Antibody Fv design against a Haladaptatus MarR-type helix-turn-helix protein

The target is an HTH marR-type domain-containing protein from Haladaptatus: MLPRNSNRTVSLTDVDKEILEILRSGRATQSYIVDETGRSRQYVHNRLGILTAAGYLENIHTKTALYELVGDPLANEENGG

The starting Fv, numbered sequentially along each chain: VH: QVQLQQSGPGLVKPSGTLSLTCAVSGASVSDPYYWSWVRQSPGRGLEWIGGIDDREETHYSPSLKSRVTMSVDQPKNQFSLHLTSVTAADTAVYYCARFDVGSTYWGQGTLVTVSS VL: DIQLTQSPSSLSVSVGDRVTITCRASQAIDDNLAWYQQKPGKAPKLLLYAASFLASGVPSRFSGSGSGTDFTLTISSLQPEDFATYYCQHYDDISFFGGGTKVEIK

Here is the predicted structure of the unmutated complex.
Amino acid sequence: MLPRNSNRTVSLTDVDKEILEILRSGRATQSYIVDETGRSRQYVHNRLGILTAAGYLENIHTKTALYELVGDPLANEENGG
Amino acid sequence: QVQLQQSGPGLVKPSGTLSLTCAVSGASVSDPYYWSWVRQSPGRGLEWIGGIDDREETHYSPSLKSRVTMSVDQPKNQFSLHLTSVTAADTAVYYCARFDVGSTYWGQGTLVTVSS
Amino acid sequence: DIQLTQSPSSLSVSVGDRVTITCRASQAIDDNLAWYQQKPGKAPKLLLYAASFLASGVPSRFSGSGSGTDFTLTISSLQPEDFATYYCQHYDDISFFGGGTKVEIK
Repeated sequence: MLPRNSNRTVSLTDVDKEILEILRSGRATQSYIVDETGRSRQYVHNRLGILTAAGYLENIHTKTALYELVGDPLANEENGG
Repeated sequence: QVQLQQSGPGLVKPSGTLSLTCAVSGASVSDPYYWSWVRQSPGRGLEWIGGIDDREETHYSPSLKSRVTMSVDQPKNQFSLHLTSVTAADTAVYYCARFDVGSTYWGQGTLVTVSS
Repeated sequence: DIQLTQSPSSLSVSVGDRVTITCRASQAIDDNLAWYQQKPGKAPKLLLYAASFLASGVPSRFSGSGSGTDFTLTISSLQPEDFATYYCQHYDDISFFGGGTKVEIK
């Protein structure tokens, strides 16, 4: 199933691919993703927002910023993470 | 609805300290967001001052780093800016902000004048 | 430090005109660039993020493009409410704004 954000195809950064890999293992908070990727909190926050807007993620608990993968853009790609 | 309300004095003497507070409603400063201050003067346009997160970790503009401190007061649901050793060059409108993806929330702005 | 150079610094245009504003970064910044609109006496308003994503409630006449170092904001048909100053911003741990582009009535 493809993501349903038809207004823009997201070009995935290396950090985006890392975020997707983390979320393939289960839900994760923004803080956990920041710690795992080693990227700045502001940068990770922005990438999570972009991936959510593209329909790939959902913030399922806004108080803790808990994210879930809901549409993996790399599920059927040979170079997906 | 997230709202940011600024308070603090609009007049500061040279070599004094500029102090502003941003009260948050409709959200918590302990939420995992990046809480920022931005200023604007005719000679500089928009200038980002710094940000503080829910872990109280700070990042500051390199040009202001030696004079700026930001803090969070979780019980009051507020975050604050302190800029020391001010000069006339620090005269500006100061905004607090929360930068979300796809939207931003801004305070109403505070004109701070540095004058004898 | 990353420097953002906007051009032009000002424009004189008419309602209905197509407006193009550029922002050039001193080094590559991927798509980590936002655009803001500001009217006198008001806080800036986010128009675009990640170079090309429209912010909530922003009309579709605004569009953005670019990655790396060269970025463009386009207003396809200028409306009376679009006379304002426009700023680009690069964001990471530390943030930088461009110098602004003032869009004025001809």

All structures and binding effects described here are computed predictions, not experimental measurements.

Round 1 puts leucine in place of VL Asn32 (CDR-L1) and serine in place of VL Asp92 (CDR-L3). The modelled interface improves. Leucine rests against target Tyr43 as asparagine did, and its nonpolar side chain may suit the ring better. Serine gives up the aspartate's hydrogen bond to target Ser40. The pose also shifts: VL Tyr49 moves from target Ile50 to Ala53, VL Phe53 leaves Ile50, and VL Tyr91 gains a backbone hydrogen bond with target Asn46. Neither change can be credited alone, and both enter the parent sequence.

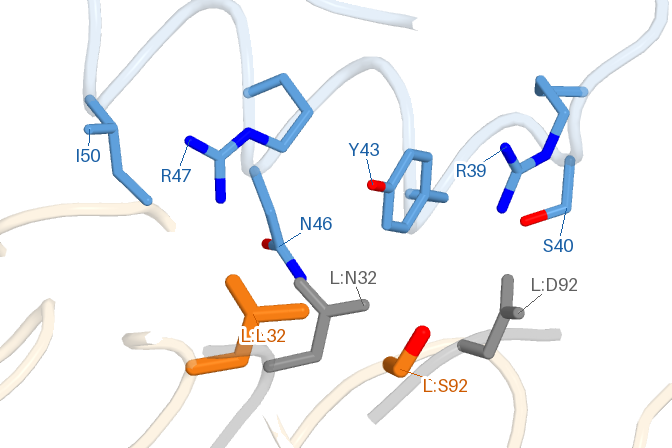
Leucine at VL 32 and serine at VL 92 near target Ser40, Tyr43 and Asn46, with old side chains in gray, new ones in orange and target residues in blue. In every panel, a dashed line is a polar contact in that particular model; the text follows the consensus of the predictions, so the two can differ.

Round 2 tries asparagine in place of VH Asp53 (CDR-H2) with proline in place of framework residue VL Tyr49. The pair is predicted to be tolerated, without gain. Both aspartate and asparagine only graze target Arg41, while proline loses the tyrosine's contact with target Ala53. That contact appears dispensable, though a new one between VH Tyr33 and target Thr62 may compensate. The parent sequence stands.

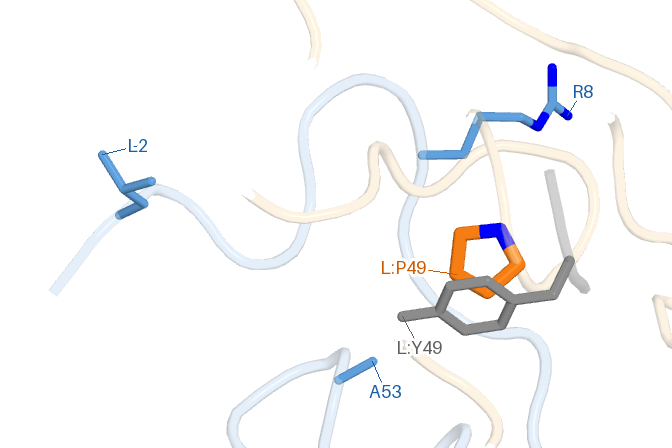
Proline in place of VL Tyr49, with target Leu2, Arg8 and Ala53.

Round 3 introduces glutamine in place of VH Pro32 (CDR-H1) and glutamate in place of VL Asp30 (CDR-L1). This design is more likely to bind, by the model. Both old residues merely skimmed the target. Glutamine hydrogen-bonds to target Ser31, Arg41 and the Thr64 backbone, makes a backbone hydrogen bond with Gln30, and lies against Ala65. Glutamate, one methylene longer than aspartate, forms a salt bridge with target Arg47 and both leans on and hydrogen-bonds to Tyr43. Either could account for the gain, and both are carried forward.

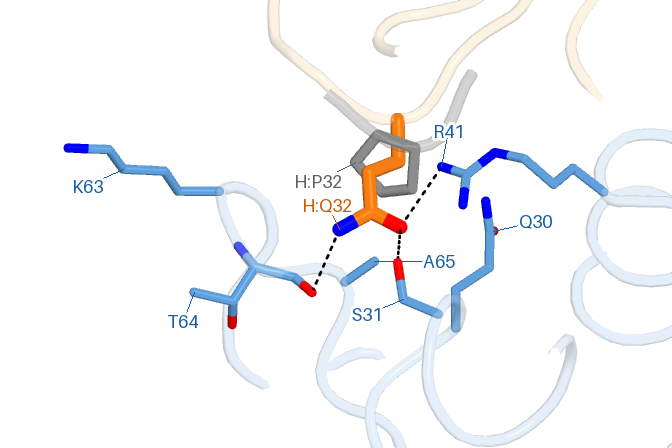
Glutamine in place of VH Pro32, among target Gln30, Ser31, Arg41, Thr64 and Ala65.

In round 4, lysine goes in place of VH Glu57 (CDR-H2) and threonine in place of VL Tyr91 (CDR-L3). The modelled interface is about as good as before. Lysine loses only a marginal contact with target Arg41. Threonine keeps the tyrosine's contact with target Gln42 and its backbone hydrogen bond with Asn46, which suggests that the ring is not essential here. Neither change is adopted.

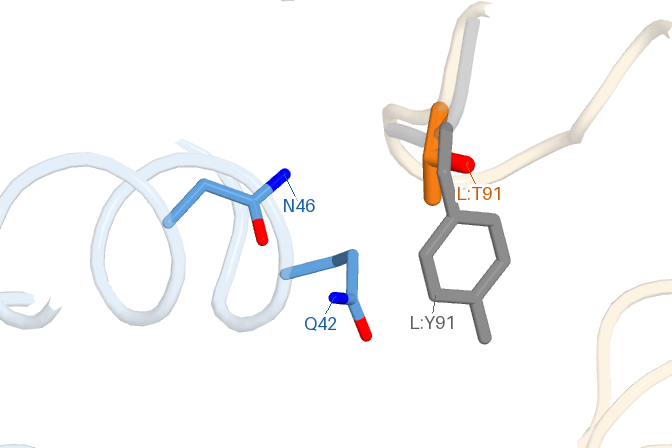
Threonine in place of VL Tyr91, beside target Gln42 and Asn46.

Round 5 tests tyrosine in place of VH Arg55 (CDR-H2), a change predicted to be advantageous. The arginine hydrogen-bonded to target Ser31 and lay along target Arg41, bringing like charges together. Tyrosine preserves both contacts with a neutral ring, so relief of repulsion is a likely explanation. Elsewhere, VH Asp100 gains a hydrogen bond to target His45, while VH Gln32 loses its bond to the target Thr64 backbone and VH Asp53 loses a salt bridge with Arg41. Tyrosine joins the parent sequence.

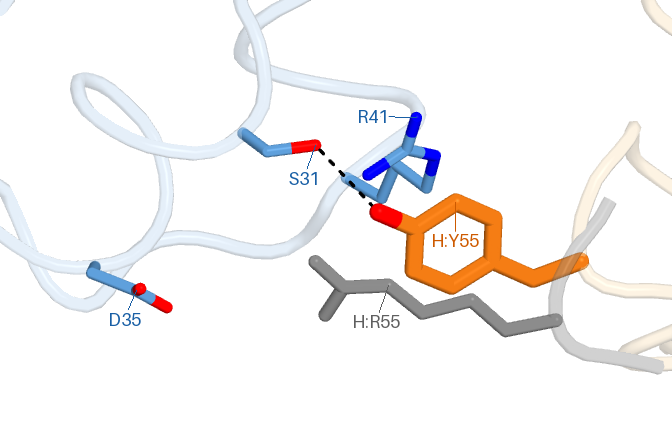
Tyrosine in place of VH Arg55, with target Ser31, Asp35 and Arg41.

Round 6 combines glutamate in place of VL Leu54 (CDR-L2) with tyrosine in place of VL Ile94 (CDR-L3). By the model, the design is neither more nor less likely to bind. Glutamate forms a salt bridge with target Arg8, which leucine only brushed, and neither residue at VL 94 engages the target steadily. An exposed charge pair on a target loop may be worth little, or the loss of contact between VL Phe53 and target Val10 may offset it. The parent sequence is retained.

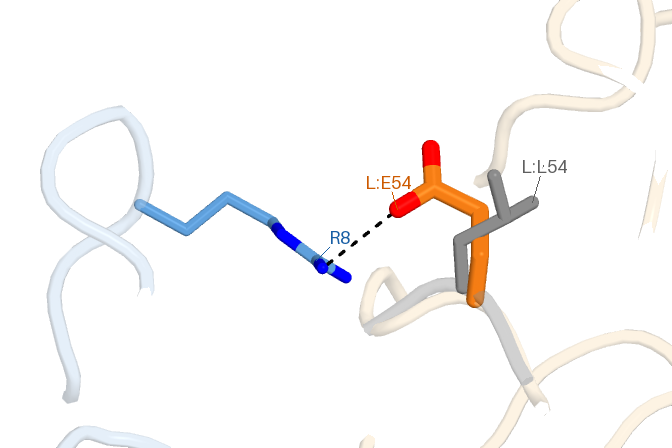
Glutamate in place of VL Leu54, next to target Arg8.

Round 7 has glutamine in place of VL Asp31 (CDR-L1) and phenylalanine in place of VL Tyr91. The modelled interface deteriorates sharply. Glutamine trades the aspartate's salt bridge with target Arg47 for hydrogen bonds to the backbone of target Thr9 and Ser11, and neighboring VL Glu30 loses its own bridge to Arg47. Phenylalanine stays in contact with target Gln42 and Asn46. Since VL 91 accepted threonine earlier, the lost charge pairing is the likelier cause, though it is not isolated. Both changes are dropped.

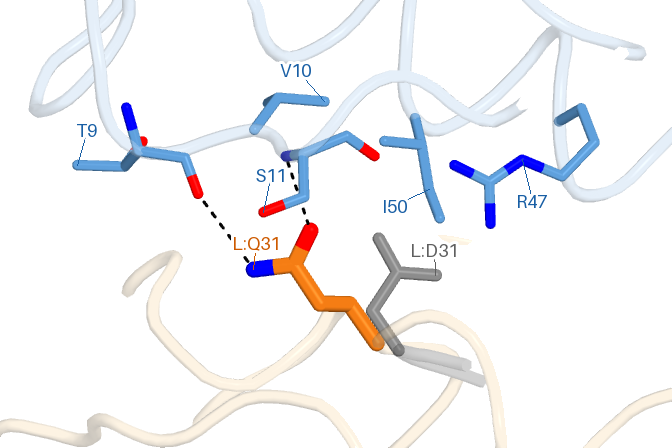
Glutamine in place of VL Asp31, with target Thr9, Ser11 and Arg47.

Round 8 places valine at the site of VL Phe53 (CDR-L2). The design is much less likely to bind, by the model. The phenyl ring covered a patch formed by target Arg8, Val10, Ala53 and Ala54, whereas valine scarcely reaches Val10. The hydrogen bond from VH Asp100 to target His45 also disappears. Valine is hydrophobic too, so the patch seems to need the ring's reach and breadth. Phenylalanine stays.

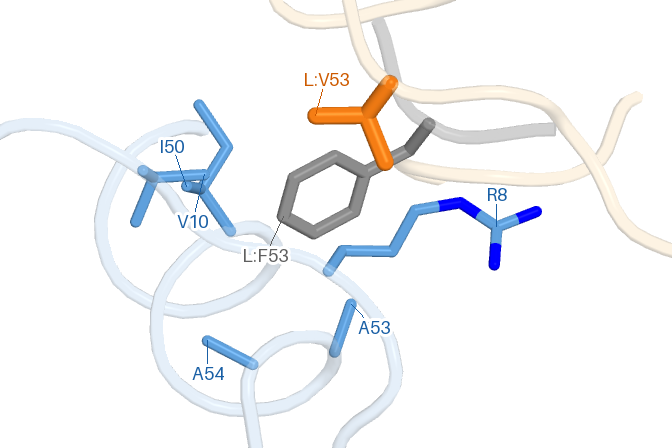
Valine in place of VL Phe53, facing target Arg8, Val10, Ala53 and Ala54.

Round 9 alters CDR-L3, with alanine in place of VL Ser92 and serine in place of VL Asp93. The combination is predicted to be severely damaging. Position 92 has only glancing contacts either way, but the aspartate at 93 hydrogen-bonded to target Ser40, and serine fails to reproduce that bond. A carboxylate is a strong acceptor and may matter here, although the contacts do not fully explain so large a decline. The pair is set aside.

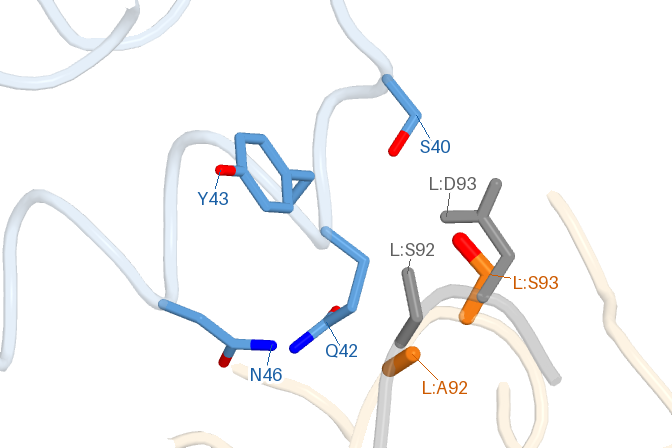
Alanine at VL 92 and serine at VL 93, near target Ser40, Gln42, Tyr43 and Asn46.

With alanine in place of VH Asp53 and leucine in place of VL Phe53 in round 10, the modelled interface deteriorates greatly. Leucine holds on to target Val10 but not to Arg8, Ala53 or Ala54, echoing valine. Alanine replaces a faint contact with target Arg41 by an equally faint one with Gln42, and nearby VH Tyr55 loses its hold on target Ser31 and Arg41. Both changes may contribute, and neither is kept.

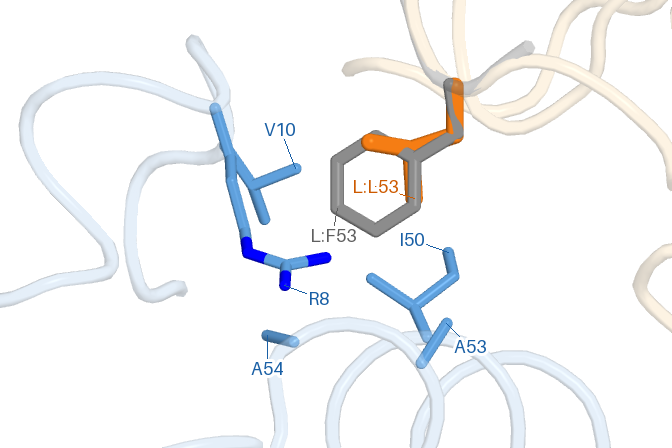
Leucine in place of VL Phe53, with target Arg8, Val10, Ala53 and Ala54.

Round 11 pairs lysine in place of VH Tyr55 with glutamine in place of VL Asp31. The result is less likely to bind, by the model. Lysine still lies along target Arg41, but it misses the hydrogen bond to Ser31 and returns a positive charge to that spot. Glutamine again turns to the backbone of target Thr9 and Ser11, and again neither VL 30 nor VL 31 forms a salt bridge with target Arg47. Either loss could explain the decline. The parent sequence is unchanged.

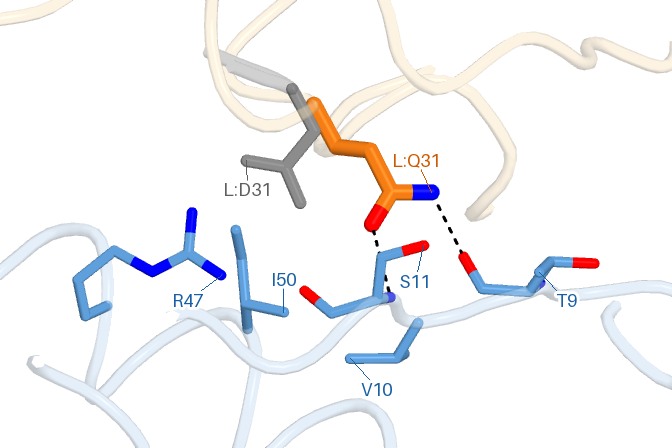
Glutamine in place of VL Asp31, shown with target Thr9, Val10, Ser11 and Arg47.

Round 12 brings glutamate in place of VH Asp54 (CDR-H2) and tyrosine in place of VL Ser92, which together are predicted to be damaging. Glutamate maintains the salt bridge with target Arg41, and tyrosine settles against target Tyr43, which serine hardly touched. VH Asp100 does lose its hydrogen bond to target His45, but the changed residues' own contacts do not explain the outcome. Neither is carried forward.

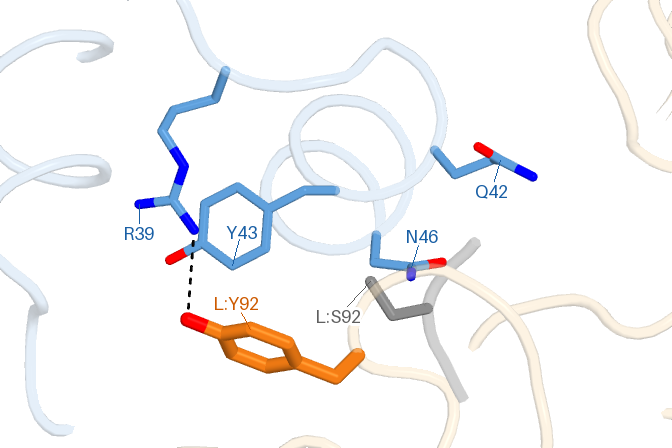
Tyrosine in place of VL Ser92, near target Arg39, Gln42, Tyr43 and Asn46.

Round 13 uses arginine in place of VL Ser52 (CDR-L2) and isoleucine in place of VL Phe53. The modelled interface deteriorates. The serine had a backbone hydrogen bond with target Arg8, whereas arginine finds no stable partner, perhaps because the like charges repel. Isoleucine only grazes target Ala53, leaving the ring's patch largely uncovered, as the other aliphatic residues did. Both changes are discarded.

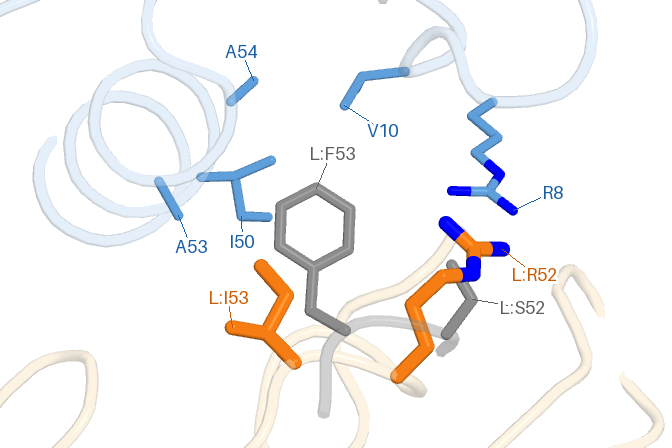
Arginine at VL 52 and isoleucine at VL 53, with target Arg8, Val10, Ala53 and Ala54.

In round 14, tryptophan in place of VH Tyr55 and threonine in place of VL Leu32 make the design far less likely to bind, by the model. No reliable bound arrangement emerges, so new contacts cannot be described. Tryptophan lacks the hydroxyl available for bonding to target Ser31, and threonine offers target Tyr43 less nonpolar surface than leucine, but these remain conjectures. The parent sequence is kept.

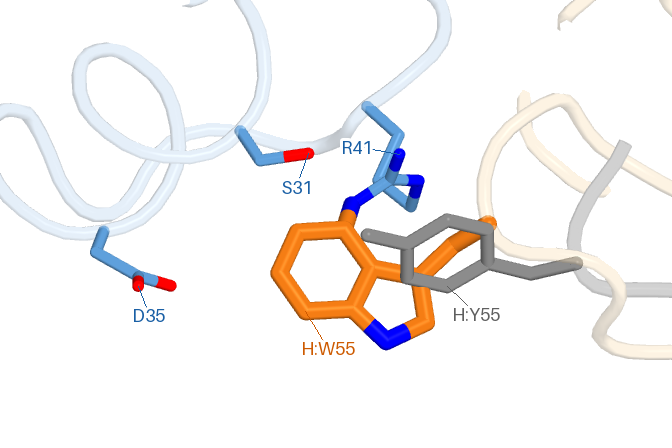
Tryptophan in place of VH Tyr55, with target Ser31, Asp35 and Arg41.

Round 15 restores aspartate in place of VL Glu30, and the change is predicted to be damaging. Aspartate still touches target Thr13 and hydrogen-bonds to Tyr43, but it no longer rests against that ring or forms the salt bridge with Arg47. The charge is identical, so the difference is probably one of reach. This supports a contribution from glutamate in round 3, and it is retained.

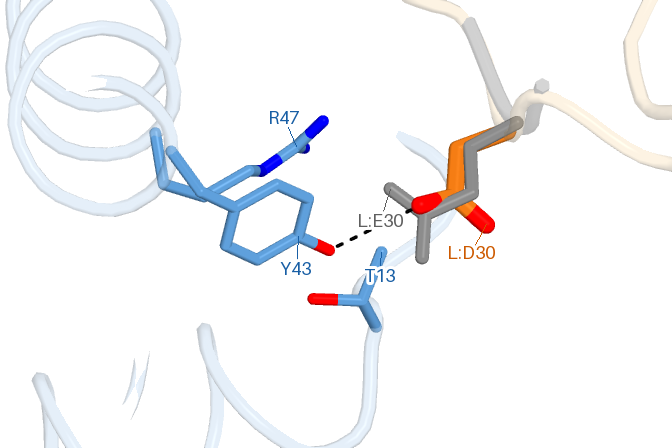
Aspartate in place of VL Glu30, with target Thr13, Tyr43 and Arg47.

The best design is the one from round 5, carrying VH Gln32 and Tyr55 and VL Glu30, Leu32 and Ser92. It is much more likely to bind than the start, by the model, and its interface is predicted with confidence.

Its sequence is: VH: QVQLQQSGPGLVKPSGTLSLTCAVSGASVSDQYYWSWVRQSPGRGLEWIGGIDDYEETHYSPSLKSRVTMSVDQPKNQFSLHLTSVTAADTAVYYCARFDVGSTYWGQGTLVTVSS VL: DIQLTQSPSSLSVSVGDRVTITCRASQAIEDLLAWYQQKPGKAPKLLLYAASFLASGVPSRFSGSGSGTDFTLTISSLQPEDFATYYCQHYSDISFFGGGTKVEIK

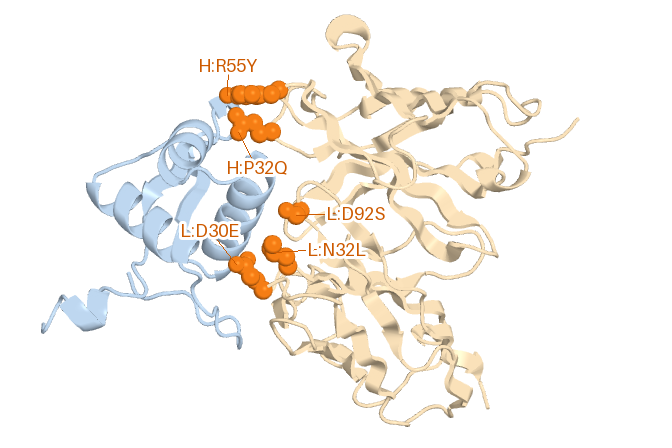
The whole final complex, with the target in pale blue, the binder in pale orange and side chains that differ from the start as orange spheres.

The predictions favor acidic side chains facing the target's helical arginines: glutamate at VL 30 and aspartate at VL 31 for Arg47, and aspartate at VH 54 for Arg41. Beside Arg41 they favor neutral tyrosine at VH 55, which also hydrogen-bonds to target Ser31. They favor phenylalanine at VL 53 to span target Arg8, Val10, Ala53 and Ala54. The changes tested alone give the clearest support, at VL 30, VH 55 and VL 53.

Around these positions, the modelled interface uses VL Leu32 against target Tyr43, VL Asp93 bonded to target Ser40, VH Asp100 bonded to target His45, and VH Val101 against target Asn46, Gly49 and Ile50. VH Gln32 and VL Ser92 arrived in favorable pairs, but neither is among the final design's main contacts.

The predictions argue against smaller aliphatic residues at VL 53, a shorter acid at VL 30 and a positive charge at VH 55. Less certainly, because they were tested only in pairs, they also argue against removing the carboxylates at VL 31 and VL 93.